# Mutations in a minibinder modelled against a Georgenia flavodoxin

The target was a flavodoxin from Georgenia, or possibly one domain of that protein. Its binding site consisted mainly of loops and helices, with exposed hydrophobic residues flanked by arginines and a short acidic stretch.

Target sequence: MKALVVYESHFGNTGRVARAVAAGLRTGAEVEVLDVADAPPVGAVDADLLVIGAPTHVLGLSRPDSRREAMERAGLEEESRPGIREWLEEGGELTVPVAVYDTRTHESKLPGSAARAVVRRLRQLKVPVVAPPEHFAVHGSEGPLAPGEEERATEWGRGLLVLPGA

Starting sequence of the 83-residue minibinder: SEEARRAAEAEAASLSPEVRRILQRGYLKFVLRGNEEAFEEVVEEAQDLREKNGEPIDELPNEALEILFELLGAEAMTPEEIN

In the starting complex, binder helix 3 lay against target L59 and P111 and presented acidic side chains to target R63, R85, R116, R120 and R123. The following binder loop passed target D65, S66 and E69, and helix 4 met target K109 and L110.

All structures and effects on binding described here were computed, and are at best plausible estimates, not measurements. Each step made one mutation in the baseline, the best design up to that point.

## Step 1: N62Y

N62Y, in binder helix 4, was expected to make little difference to binding. The asparagine had only grazed target T105 and S108, whereas the tyrosine rested against both and reached target L59. Elsewhere, binder E40 gained contact with target P111, and binder E41 lost its salt bridge to target R120. The added packing brought no net predicted benefit, and N62 was retained.

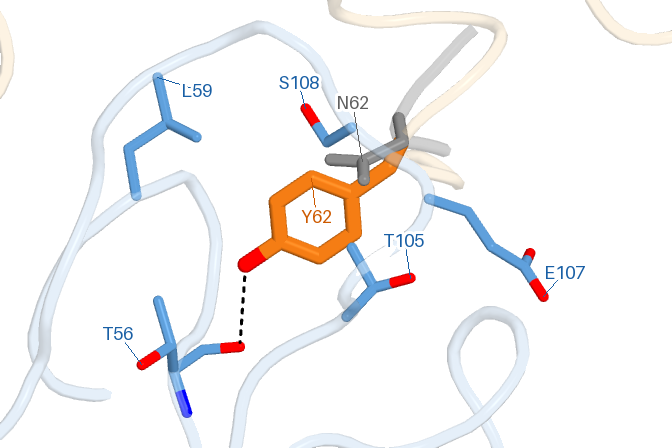
N62Y near target L59, T105 and S108, with the old side chain in gray, the new one in orange and target residues in blue. Dashes in these pictures mark polar contacts in a single prediction; the text follows the consensus of the predictions, so the two can differ.

## Step 2: F69I

The helix 4 mutation F69I was expected to hurt binding and was not kept. Both side chains lay against target L110, so the contacts did not explain the difference. The broad aromatic ring may have covered that leucine better than the smaller, branched isoleucine.

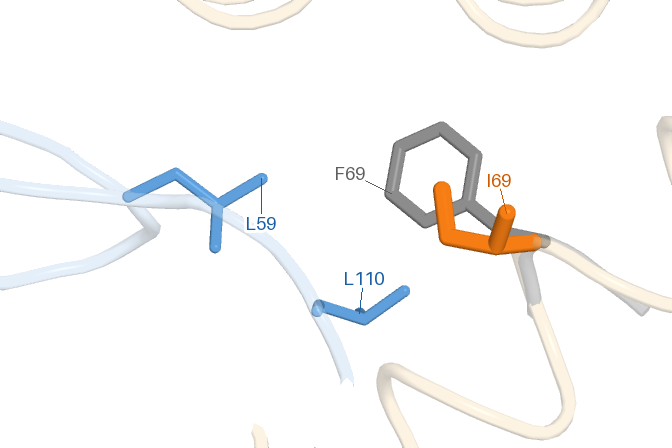
F69I beside target L59 and L110.

## Step 3: E40H

In binder helix 3, E40H was expected to hurt. The glutamate had hydrogen-bonded to the backbone of target G112 and formed salt bridges with target R116 and R120. Histidine instead made hydrogen bonds to R116 and the backbone of target P111, while binder E37 shifted its salt bridge from R120 to R116. Removing a negative charge beside these arginines was the likely cost, and E40 stayed.

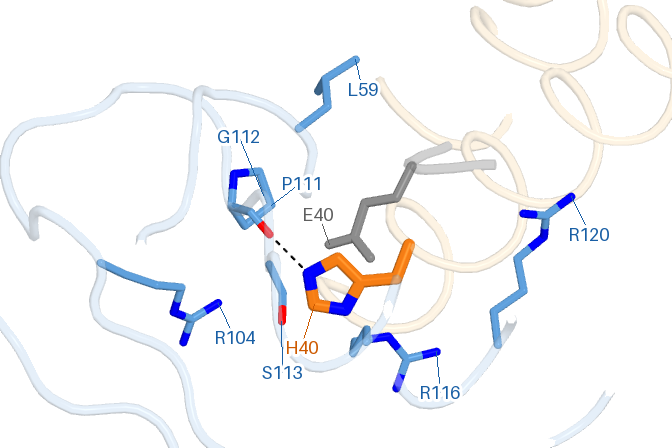
E40H among target P111, G112, R116 and R120.

## Step 4: I57S

No appreciable change was expected from I57S, in the binder loop. The isoleucine had used its backbone to hydrogen-bond to target D65, a residue the serine only brushed. Neither that bond nor the hydrophobic side chain appeared essential in this background. The baseline stood.

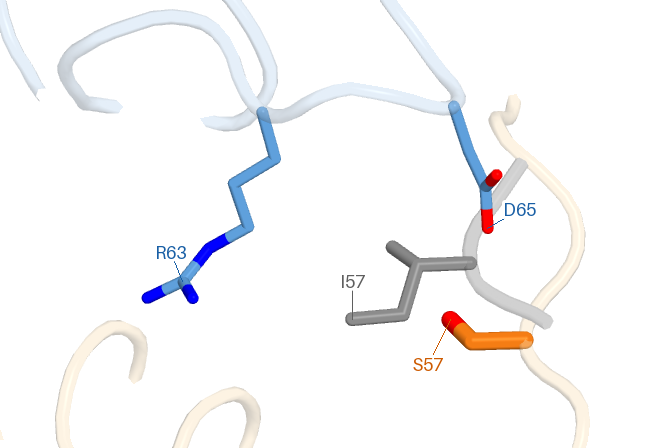
I57S next to target R63 and D65.

## Step 5: E40D

Shortening the acid at binder position 40, E40D, was expected to be roughly neutral and was not adopted. Aspartate kept the salt bridge to target R116 but gave up the one to target R120 and the hydrogen bond to target G112. Binder E37 and E41 also lost their bridges to R120, while binder Y27 and F69 gained contact with target L110 and L59, respectively. Set beside E40H, this suggested that a negative charge here mattered more than the full reach of glutamate.

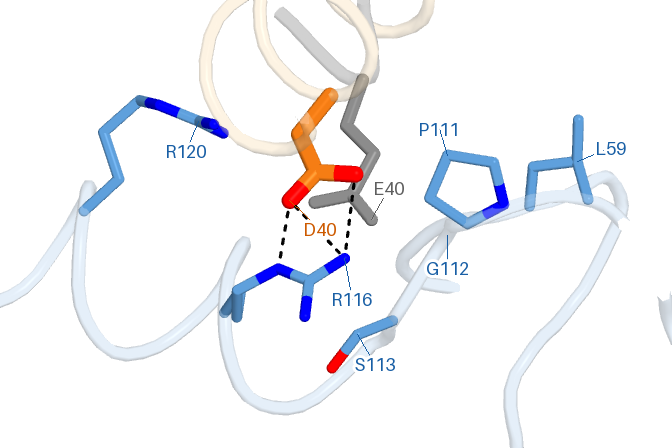
E40D with target G112, R116 and R120.

## Step 6: I57E

I57E was expected neither to help nor to hurt. Like serine, glutamate lost the backbone hydrogen bond to target D65 and made only marginal contact with it, while binder Q47 gained a hydrogen bond to target R63. This loop position seemed tolerant of quite different side chains, and isoleucine remained in the baseline.

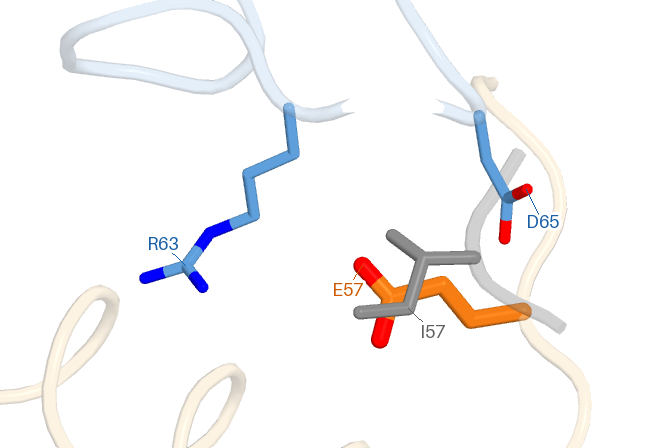
I57E alongside target R63 and D65.

## Step 7: R5E

The charge reversal R5E was expected to leave binding much as it was. Position 5 lay in binder helix 1, where neither residue made lasting contact with the target, which probably accounted for the indifference. The mutation was set aside.

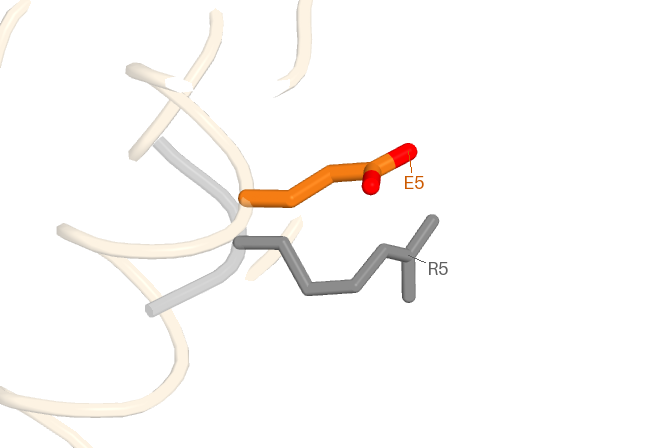
R5E, with no target residue close enough to be drawn.

## Step 8: E66D

Little effect was expected from E66D in binder helix 4, and the baseline was unchanged. Glutamate had rested against target K109 and L110 and hydrogen-bonded to the K109 backbone. Aspartate lost the L110 contact but preserved that hydrogen bond and added one to target S108, while binder Y27 and F39 came into contact with L110. Either acid thus seemed able to hold this target loop.

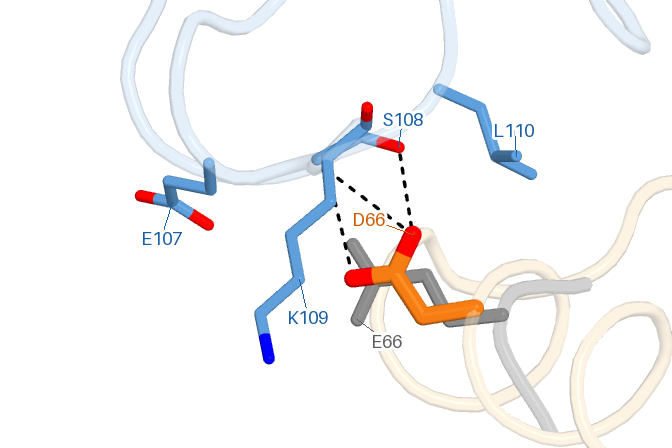
E66D facing target S108, K109 and L110.

## Step 9: E59V

The loop mutation E59V was expected to help binding. The glutamate had touched target S66 and formed a salt bridge with target R73, but it also sat close to the like charge of target E69, to which its backbone was hydrogen-bonded. Valine gave up the polar interactions and nestled against S66 and E69. Relief from repulsion, together with a compact nonpolar fit, plausibly outweighed the lost bridge. E59V entered the baseline.

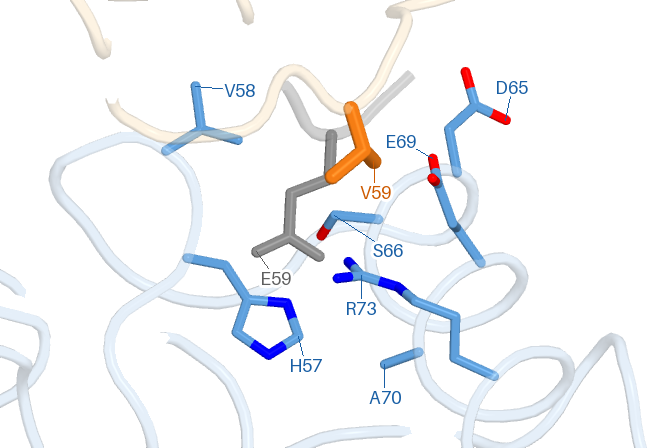
E59V near target S66, E69 and R73.

## Step 10: E55Y

Added to the V59 baseline, E55Y was expected to have no clear effect. Neither residue at this loop position engaged the target steadily. Other contacts shifted in both directions: binder D58 met target V58 and S66, for example, while binder V59 lost touch with S66. The tyrosine was not carried forward.

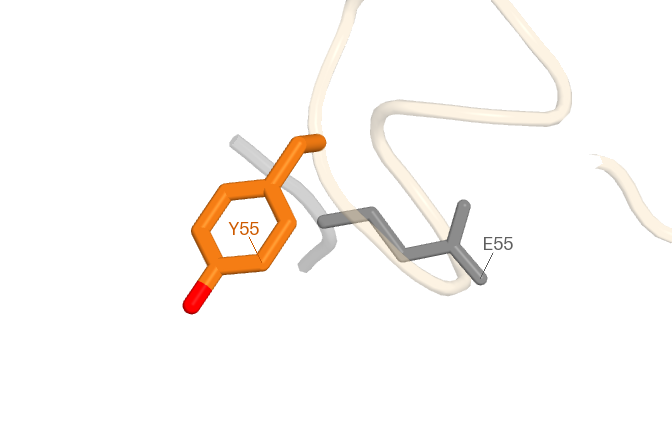
E55Y, with no target residue near enough to appear.

## Step 11: E36L

E36L, in binder helix 3, was expected to hurt and was discarded. Leucine maintained the contact that glutamate had made with target P111, but could not form its salt bridge to target R116. A new bridge between binder E37 and target R123 did not compensate. A purely hydrophobic side chain probably suited this positively charged surface less well than an acid.

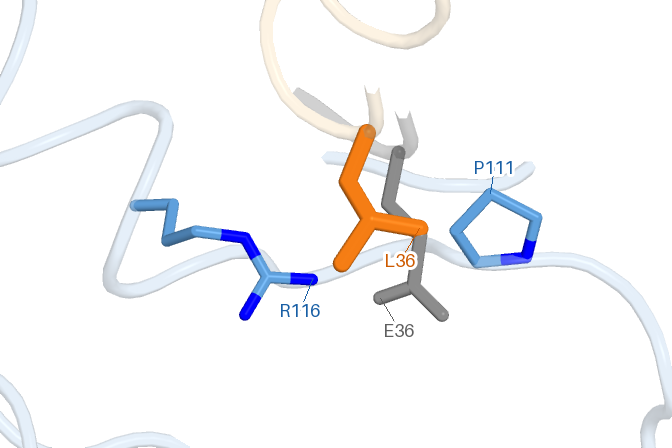
E36L beside target P111 and R116.

## Step 12: E66W

Introducing tryptophan into binder helix 4, E66W, was expected to hurt binding. The ring still lay against target K109 and L110, but the hydrogen bond to the K109 backbone disappeared. Glutamate and aspartate had both supplied that bond, which suggested that the position needed a hydrogen-bond acceptor more than extra bulk. E66 was retained.

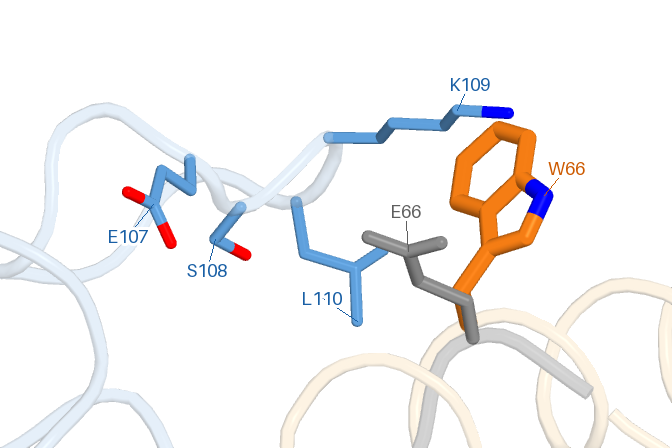
E66W against target K109 and L110.

## Step 13: V42A

V42A, in binder helix 3, was expected to help, and it joined E59V in the baseline. Neither valine nor alanine had a persistent target contact, so any explanation was indirect. Nearby, binder F39 gained contact with target L110, and binder E41 lost its salt bridge to target R120. Alanine favors helices more than β-branched valine does, and may have steadied helix 3 or let it settle differently within the binder.

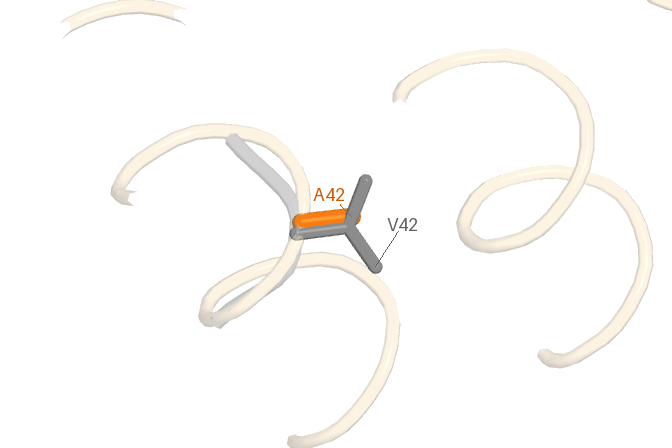
V42A, with no target residue within drawing distance.

## Step 14: E44V

On the baseline carrying A42 and V59, E44V was expected to hurt. This helix 3 glutamate had formed salt bridges with target R63 and R85, and its backbone had hydrogen-bonded to R63. Valine merely skimmed target R63 and R120, and binder E37 also lost its hold on R120. The likeliest cause was the loss of a charge partner for the arginines, although the poorer helix propensity of valine may have contributed. The glutamate stayed.

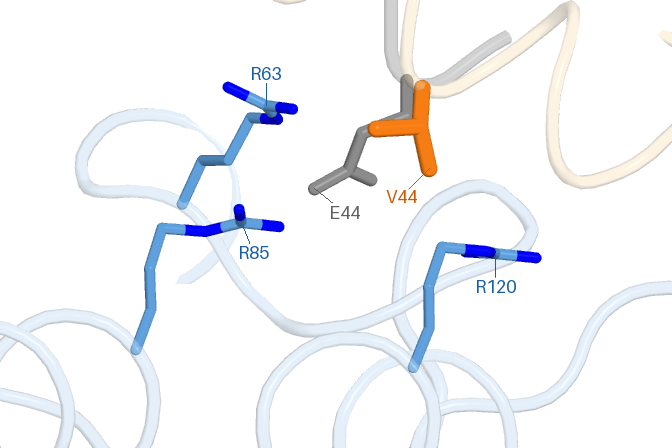
E44V among target R63, R85 and R120.

## Step 15: E40Y

E40Y was expected to hurt binding severely and was rejected. Tyrosine spread across target P111, G112, S113 and R116 and hydrogen-bonded to R116, but lacked the glutamate's salt bridges and its bond to the G112 backbone. Binder E36 and E37 also lost their bridges to target R116 and R120, respectively. Considered with the histidine and aspartate variants, this suggested that losing the charge was costly and that a large ring compounded the loss by disturbing neighboring ion pairs.

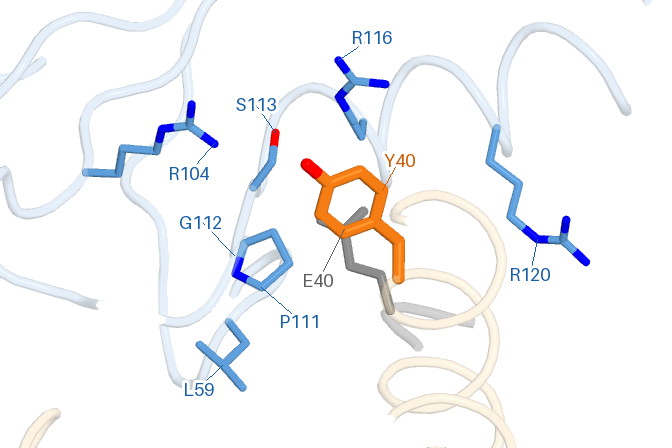
E40Y with target P111, G112, S113, R116 and R120.

## Step 16: E66W

Repeated with A42 now present, E66W was again expected to hurt. As before, tryptophan kept contact with target K109 and L110 while forfeiting the hydrogen bond to the K109 backbone. This time binder I57 also lost its hydrogen bond to target D65, and binder V59 and L65 lost contact with target E69 and L59, respectively. The baseline kept its glutamate.

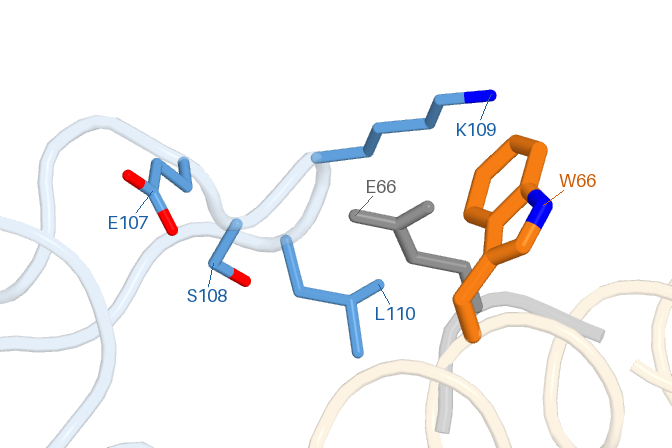
E66W near target S108, K109 and L110.

## Step 17: E36D

Binding was expected to stay about the same with E36D, which was not adopted. Aspartate remained against target P111 but no longer formed the salt bridge to target R116. Leucine had shown the same contacts at this position and fared worse, so loss of that bridge alone could not explain E36L. Polarity, or a longer-range attraction to the arginine, may have been sufficient.

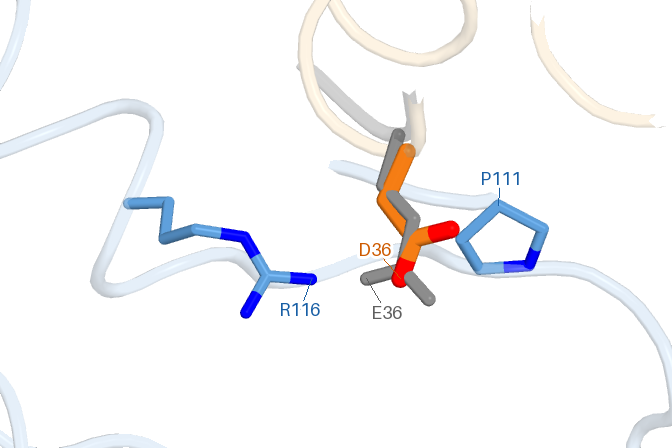
E36D next to target P111 and R116.

## Step 18: D58I

D58I, in the binder loop, was expected to help and was taken into the baseline. Aspartate had made no stable target contact, and isoleucine only grazed target V58. Around it, binder I57 exchanged its backbone hydrogen bond for close contact with target R63 and D65, binder L65 reached target V58, and binder F39 lost contact with target L110. Removing an acid near the target's acidic stretch, or reseating the loop, may have mattered more than the slight direct contact.

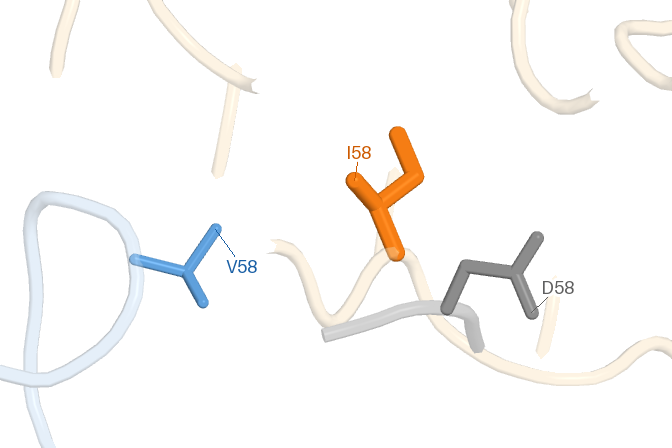
D58I beside target V58.

## The design carrying V42A, D58I and E59V

The best design overall combined V42A, D58I and E59V. It was predicted to be far better than the starting design, and its interface was modelled with confidence.

Final sequence: SEEARRAAEAEAASLSPEVRRILQRGYLKFVLRGNEEAFEEAVEEAQDLREKNGEPIIVLPNEALEILFELLGAEAMTPEEIN

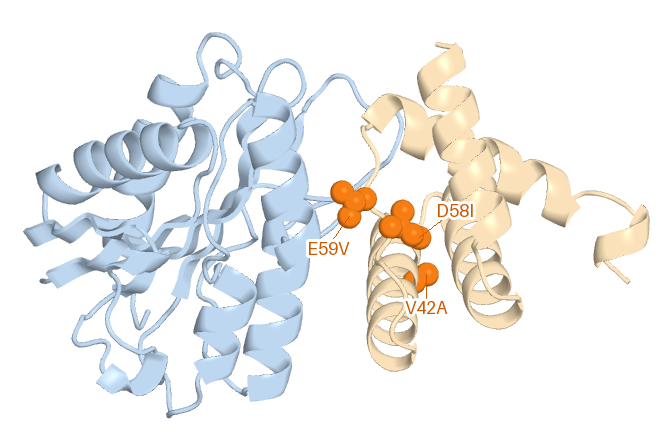
The whole final complex, with the target in pale blue, the binder in pale orange and the side chains changed by V42A, D58I and E59V as orange spheres.

## What the predictions favored for this target

The predictions favored an acidic face on binder helix 3 opposite the target's arginines. Positions 36 and 40, near target R116, accepted glutamate or aspartate, and glutamate at 44 paired with target R63 and R85. On helix 4, position 66 did best with an acid that could hydrogen-bond to the target K109 backbone, and phenylalanine at 69 was preferred to isoleucine against target L110. Binder F30, F39 and V43 covered target L59 and P111 between them, but were never varied.

In the binder loop, which passed target V58, D65 and E69, the preference was reversed: branched nonpolar residues were favored over acids at 58 and 59. Alanine was preferred to valine at 42, despite lacking steady target contact, while the substitutions tried at 5, 55, 57 and 62 made little difference. The changes to avoid, by these predictions, were hydrophobic or aromatic replacements for the acids at binder positions 36, 40, 44 and 66, above all tyrosine at 40.